Client: What surface does this nanobody cover on the target, a DUF7718 domain-containing protein from unclassified Elusimicrobiota?

Target: MAIKEFLKKLGTLHKDRLRVKIETQKGKVKSFVIQYEAKIDEHWYQIVRYDCAHNYVHRDLIAPDGSKEKKPIFLSTLEQALLYAEQDLEDRWEWYREHFERRKKK

Starting nanobody: EVKLVESGGGLVQPGGSLRLSCAASGSLSRFIFIGWYRQTPGKQRDLVADIDLNGQPDYGDSVKGRFTISRDNTKNTVYLQMNSLKPEDTAVYYCYGLGFGGQKYWGQGTQVTVSS

A model of the two together, with the target as the first chain:
Amino acid sequence: MAIKEFLKKLGTLHKDRLRVKIETQKGKVKSFVIQYEAKIDEHWYQIVRYDCAHNYVHRDLIAPDGSKEKKPIFLSTLEQALLYAEQDLEDRWEWYREHFERRKKK
Amino acid sequence: EVKLVESGGGLVQPGGSLRLSCAASGSLSRFIFIGWYRQTPGKQRDLVADIDLNGQPDYGDSVKGRFTISRDNTKNTVYLQMNSLKPEDTAVYYCYGLGFGGQKYWGQGTQVTVSS
């Protein structure tokens, strides 16, 4: 069992990051968490989370009130699911941030 | 090289409907996501809708319930049915695809104008 954990900066303002945890065994992904976090009004918020909880991969959209909207991700391997999650967040983090901010201001 | 070509944009009155098409020059199976972004002048592109390789759609809050995304794998085409159009839906609509290797594909854009 090997565990890799790290933060990856998004953008140039030091206000957006991915939190990544990947667990491997015998060269295969056994579980992962990838979470987009944003600094808004000097506080860090969890915005989007992908993980393997409950025996399936899912994406949680996390609202400012803490409620979550789940989307199941059906791919043949955890490696493909990890790539799916990674590419989604690296490509769309700004959209996710703006969506969260609009809901926070309601 | 995969190319995405949009069609179906135009001028429509409020409350009207349009159907956009995005034809891919190759198989849709190469995309994790394929769908539509829109952009108004001076603003960042905003997600309208996309559909993943399992056929699961995602919609922006402002279009949910009014727009429907679908895909036809035999024609390598993605459709956006836009109903109950509002002036705020006026934008350039871009077809967008994201591949597994992080490859990003953008169409040329098609103008949708909702005005009386």

Consultant: It covers a helical face and the neighbouring strands and loop. All structures and binding effects here are computed, not measured. Numbering is sequential along each chain, not by an antibody scheme.

Client: The first mutant is Q56L, in CDR2. Gln56 lies against the target's Lys71 and hydrogen-bonds to its Pro72 backbone.

Consultant: The edit is predicted to be tolerated, and is not kept. Leucine loses the bond but packs against both residues, which may compensate.

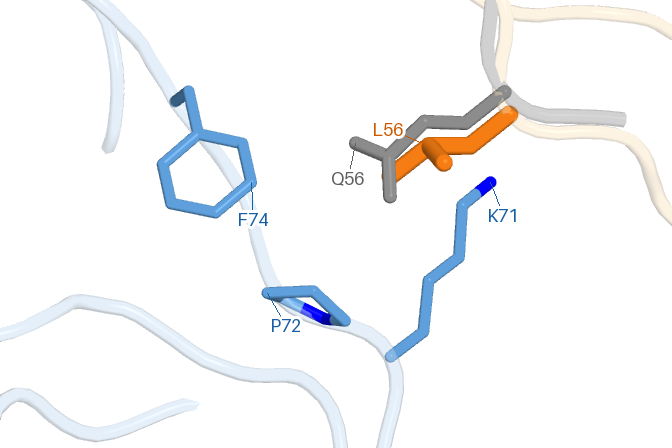
Q56L beside target Lys71, Pro72 and Phe74, with the old side chain gray, the new one orange and target residues blue. Here and below, any dashes link polar atoms that lie close in one sampled model; some don't hold up in repeat predictions, and the text doesn't count them.

Client: What about L53G? Leu53, in CDR2, rests on the target's Leu75.

Consultant: This mutant is less likely to bind, by the model, and has no reliable placement. Glycine probably removes useful bulk and loosens the loop.

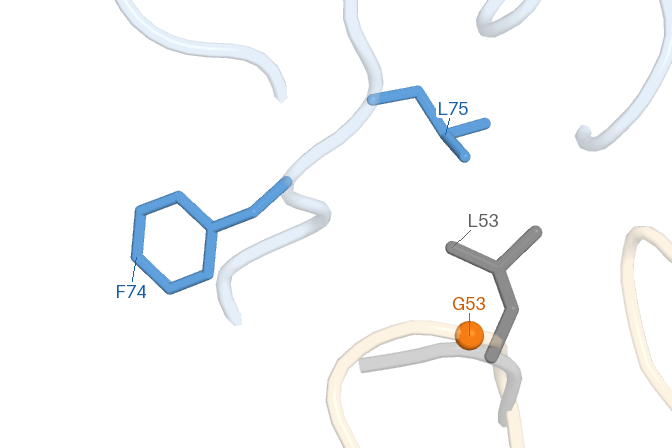
L53G with target Phe74 and Leu75.

Client: And F33E, in CDR1, where the ring meets the target's Tyr84 and Asp88?

Consultant: It is predicted to be damaging, with no trustworthy pose. Trading an aromatic ring for an acid beside Asp88 plausibly costs packing and adds repulsion.

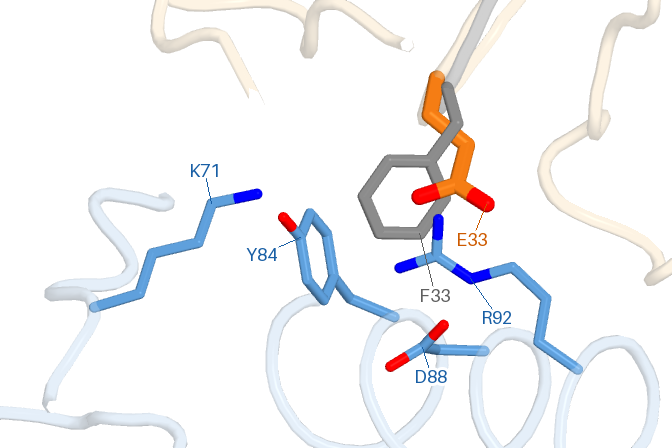
F33E laid onto the earlier pose, with target Lys71, Tyr84, Asp88 and Arg92.

Client: In CDR3, Phe100 only grazes the target's Leu75, Gln80 and Gln87. How does F100A fare?

Consultant: Binding is less likely, by the model, and the pose is uncertain. The ring may matter more than its light contacts suggest.

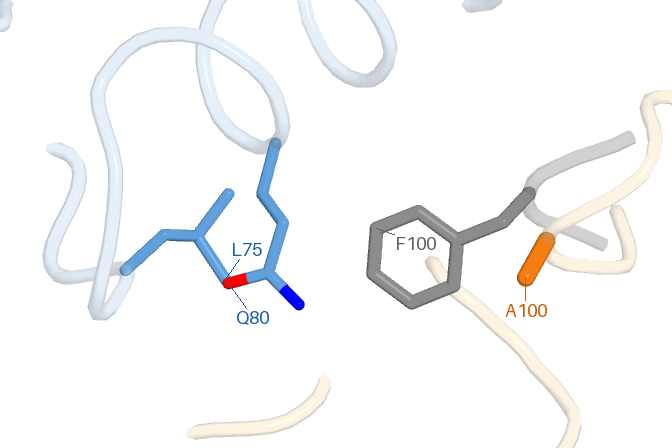
F100A laid onto the earlier pose, with target Leu75 and Gln80.

Client: And F100W, replacing that same ring?

Consultant: This is predicted to be strongly advantageous and becomes the running best. Tryptophan packs against the target's Leu75 and Leu83, apparently suiting that hydrophobic patch. Elsewhere, binder Asp46 gains a salt bridge to target Arg102.

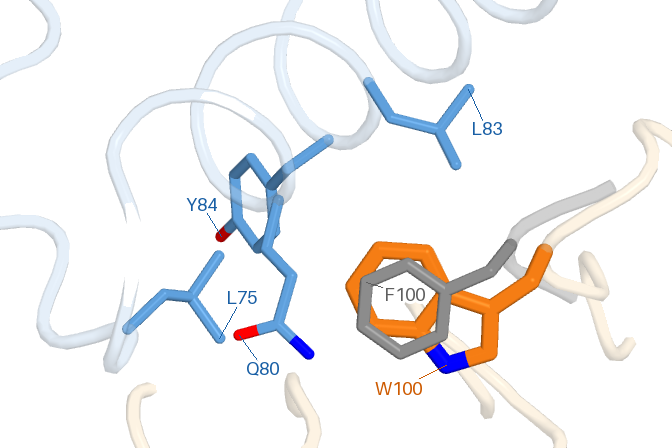
F100W with target Leu75, Gln80, Leu83 and Tyr84.

Client: On that background, what of N54Y? Asn54, in CDR2, touches the target's Phe74 and hydrogen-bonds to its backbone.

Consultant: The prediction is that it is damaging. Tyrosine keeps both interactions and also reaches target Leu75, so the contacts don't explain the decline.

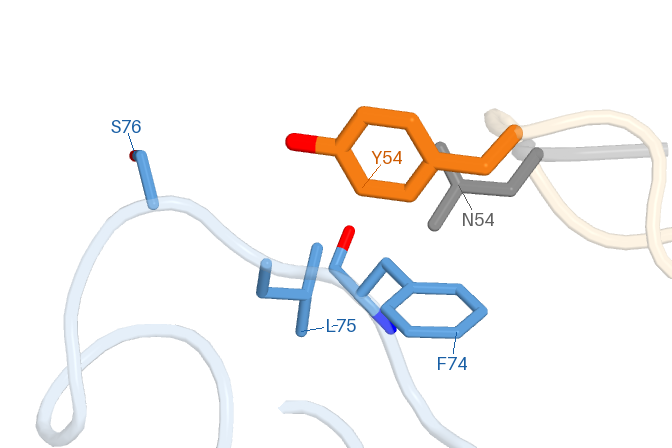
N54Y with target Phe74, Leu75 and Ser76.

Client: Tyr96, in CDR3, hydrogen-bonds to the target's Asp91. What does Y96F do?

Consultant: It makes binding less likely, by the model. Phenylalanine holds no lasting contact, though binder Lys104 now packs against Asp91. A wholly nonpolar ring may be a poor neighbour for that acid.

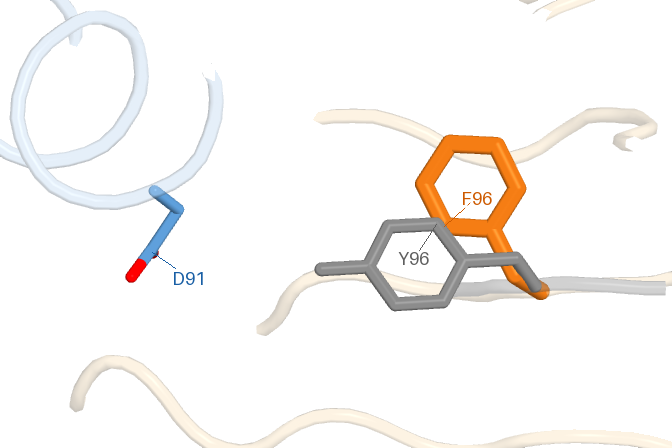
Y96F with target Asp91.

Client: What about Q56D? Gln56 now touches the target's Lys71 and Phe74, and still bonds to the Pro72 backbone.

Consultant: The edit is predicted to be damaging. Aspartate retains only Lys71, perhaps being too short and polar to pack along this stretch. Binder Asp61 gains a hydrogen bond to target His99, but binder Asp46 and Lys64 lose their salt bridges.

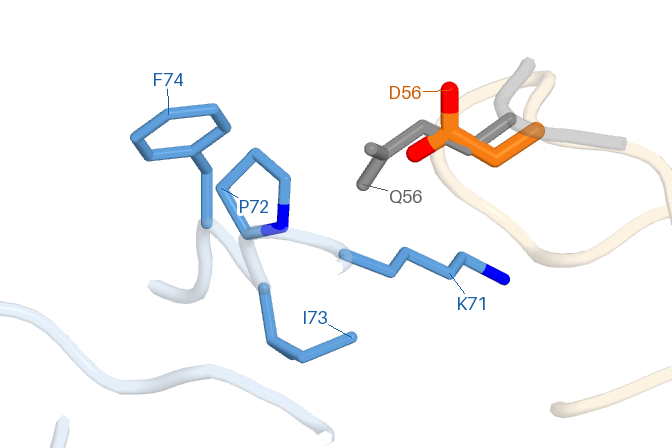
Q56D with target Lys71, Pro72, Ile73 and Phe74.

Client: And L53I, at the leucine resting on the target's Leu75?

Consultant: The mutant is far more likely to bind, by the model, and is the new running best. Yet isoleucine only brushes Leu75, and binder Asp46 loses a hydrogen bond to target Trp95. Contacts don't account for the gain; the branched side chain might steady the loop.

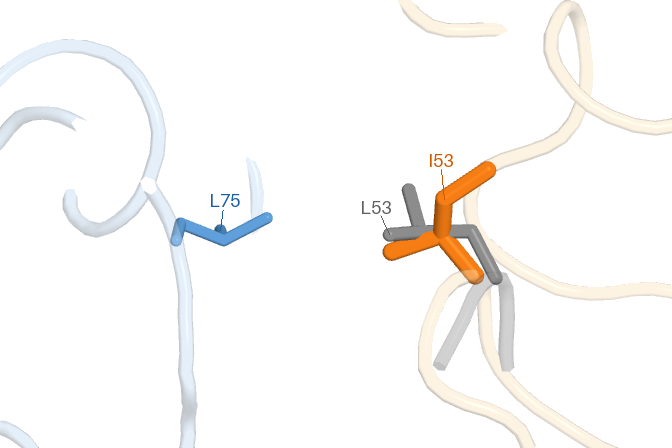
L53I with target Leu75.

Client: Gly101, in CDR3, has only glancing contact with the target's Gln87. How about G101S?

Consultant: It is predicted to be neutral and is not carried forward. Serine is just as peripheral, suggesting room for a small side chain.

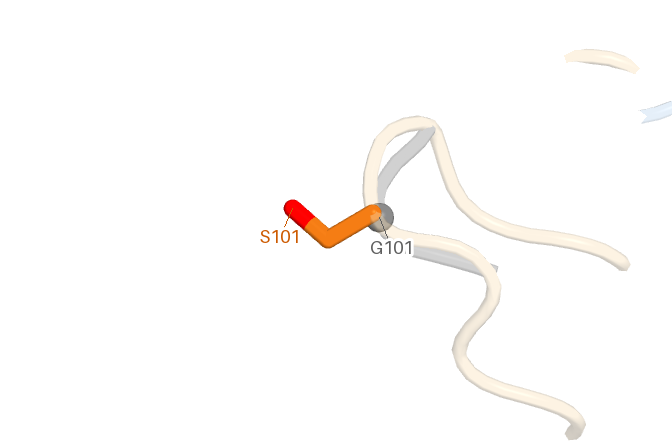
G101S, with no target residue near enough to draw.

Client: Its neighbour Gly102 also skims the target's Gln87. What happens with G102S?

Consultant: That is predicted to be severely damaging. Serine hydrogen-bonds to target Asp91, but binder Gln56 loses target Lys71, and binder Asp58 loses its salt bridges to target Lys71 and Arg92. The loop may need glycine to seat the nanobody.

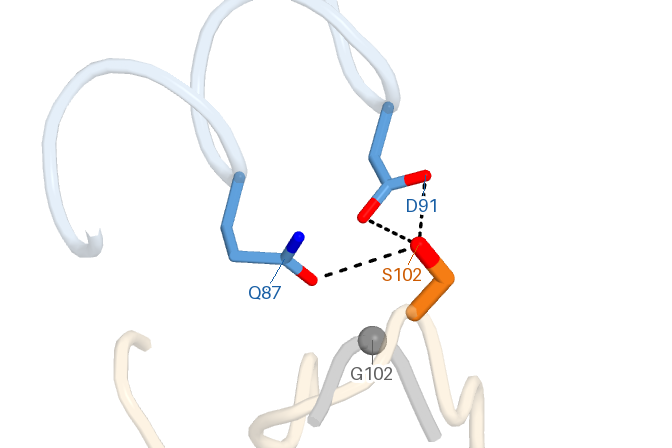
G102S with target Gln87 and Asp91.

Client: What about Y96R, replacing the tyrosine bonded to the target's Asp91?

Consultant: Predicted to be advantageous, it joins the running best. Arginine forms a salt bridge with Asp91, and the complementary charge may help. Binder Asp58 also gains packing against target Trp95, and binder Asp61 a salt bridge to target Arg102.

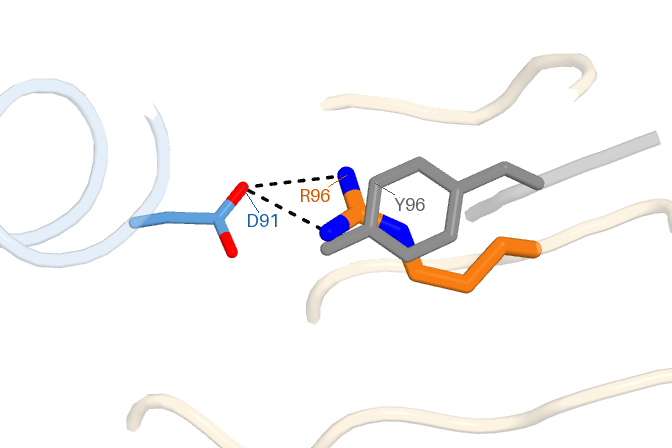
Y96R with target Asp91.

Client: Asp58, in CDR2, pairs with the target's Arg59, Lys71 and Arg92, and touches its Trp95. How does D58H do?

Consultant: It is less likely to bind, by the model. Histidine packs against Arg92 and Trp95 but makes no salt bridges, and binder Leu47, Asp52 and Asn54 lose contacts too. This basic cluster seems to want an acid.

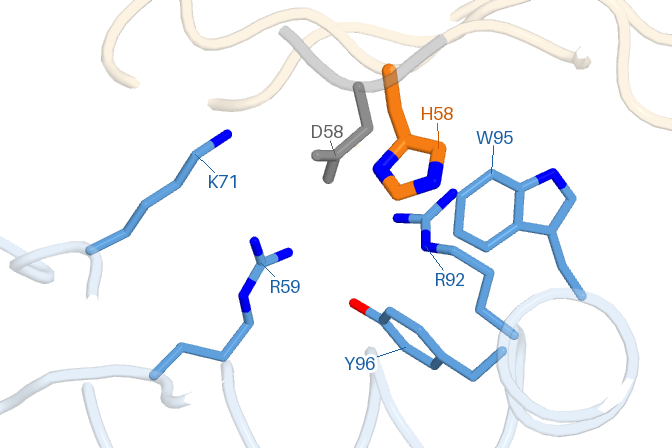
D58H with target Arg59, Lys71, Arg92, Trp95 and Tyr96.

Client: And R96S, at the arginine paired with the target's Asp91?

Consultant: The model predicts it is tolerated, and arginine stays. Serine makes no persistent contact, while binder Lys104 adds packing against Asp91. So the salt bridge looks dispensable, and can't alone explain arginine's advantage over tyrosine.

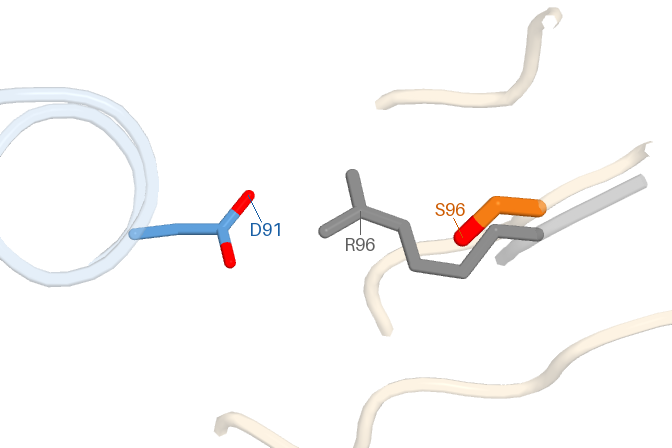
R96S with target Asp91.

Client: Trp100 now lies against the target's Leu75, Leu83 and Tyr84. What does the reversal, W100F, do?

Consultant: It is predicted to be tolerated, though tryptophan is retained. Phenylalanine packs only against Leu75. Tryptophan's earlier advantage seems to depend on the background, which has since changed at positions 53 and 96.

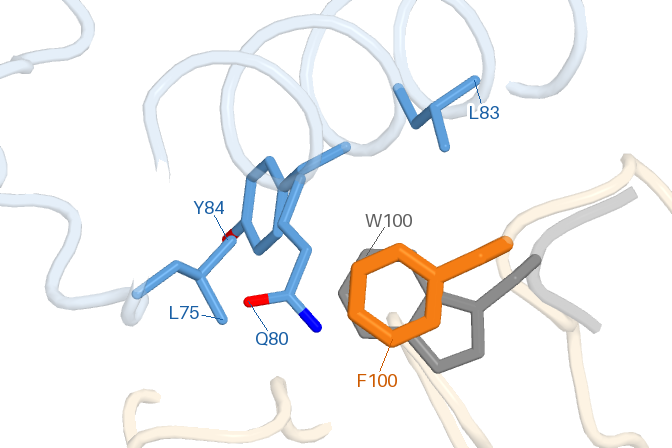
W100F with target Leu75, Gln80, Leu83 and Tyr84.

Client: What of N54F, where asparagine still touches and bonds to the target's Phe74?

Consultant: By the model, this mutant is less likely to bind. The ring packs against target Phe74 and Leu75, but the backbone hydrogen bond goes. Since tyrosine kept that bond and also suffered, bulk may be the trouble.

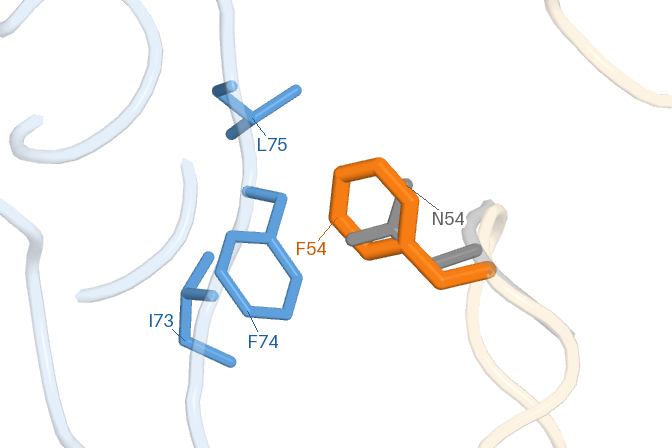
N54F with target Ile73, Phe74 and Leu75.

Client: And N54Y, replacing that asparagine on the present running best?

Consultant: Again it is predicted to be damaging. Tyrosine packs against target Phe74 and Leu75, this time without the hydrogen bond, and binder Trp100 loses target Tyr84. A ring here may disturb the neighbouring fit.

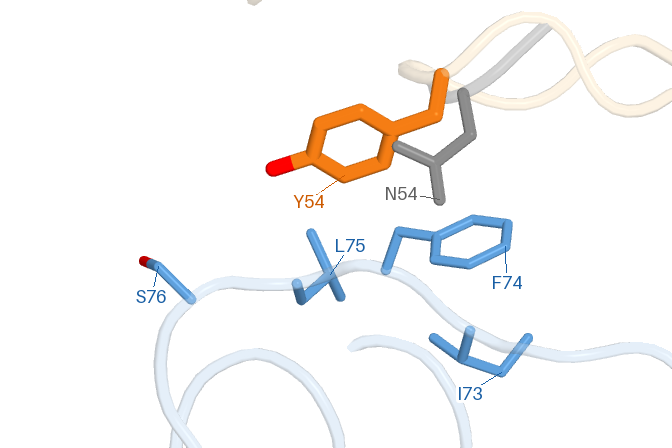
N54Y with target Ile73, Phe74, Leu75 and Ser76.

Client: Phe33 now sits against the target's Tyr84, Asp88 and Arg92. How does F33Y fare?

Consultant: It is predicted to be neutral and is not adopted. Tyrosine preserves the packing and hydrogen-bonds to target Lys71, Tyr84 and Arg92. Binder Asp58 loses its salt bridge to Lys71, possibly cancelling the benefit.

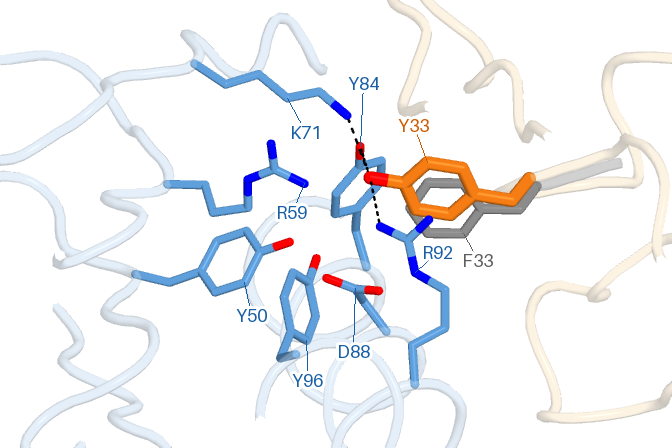
F33Y with target Tyr50, Arg59, Lys71, Tyr84, Asp88, Arg92 and Tyr96.

Client: Lys104, in CDR3, forms a salt bridge with the target's Asp91. What about K104E?

Consultant: Binding becomes less likely, by the model. Glutamate puts a negative charge near Asp91, and repulsion may shift the loop: binder Leu98 and Gly102 both lose contacts with target Gln87.

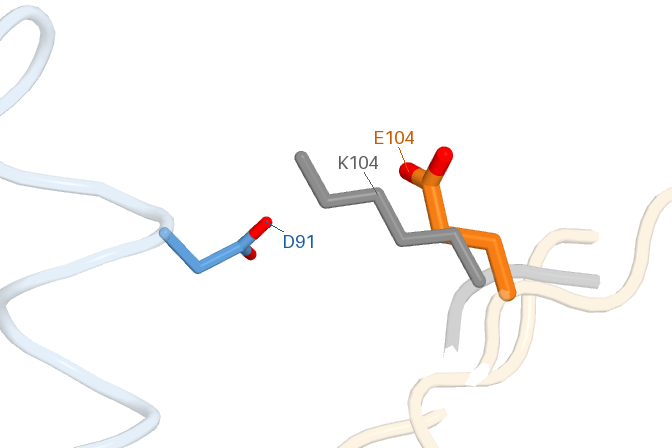
K104E with target Asp91.

Client: Which design is best overall?

Consultant: The one carrying F100W, L53I and Y96R. By the model, it is far more likely to bind than the start, and its interface is confidently predicted.

Final nanobody: EVKLVESGGGLVQPGGSLRLSCAASGSLSRFIFIGWYRQTPGKQRDLVADIDINGQPDYGDSVKGRFTISRDNTKNTVYLQMNSLKPEDTAVYYCRGLGWGGQKYWGQGTQVTVSS

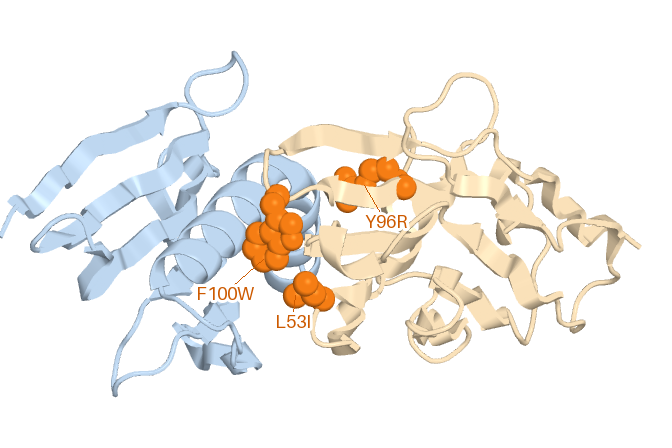
The final complex, with the target pale blue, the binder pale orange and the changed side chains as orange spheres.

Client: So what does this target want from a binder?

Consultant: The predictions favor an aromatic at binder position 33, against target Tyr84, and another at 100, near target Leu75 and Leu83, where tryptophan matches or beats phenylalanine. They favor acids facing the target's Arg59, Lys71 and Arg92, with binder Asp58 tested directly and Asp50 and Asp52 supported only by their contacts. Near target Asp91, they favor lysine at binder position 104 and arginine or serine at 96. Along the target's stretch from Lys71 to Leu75, they prefer the binder's Ile53, Asn54 and glutamine or leucine at 56.

They disfavor binder acids at 33, 56 or 104, aromatic rings at 54, phenylalanine at 96, and shrinking 53 to glycine or 100 to alanine. Binder Gly102 is best left alone, as even serine there is predicted to be severely damaging.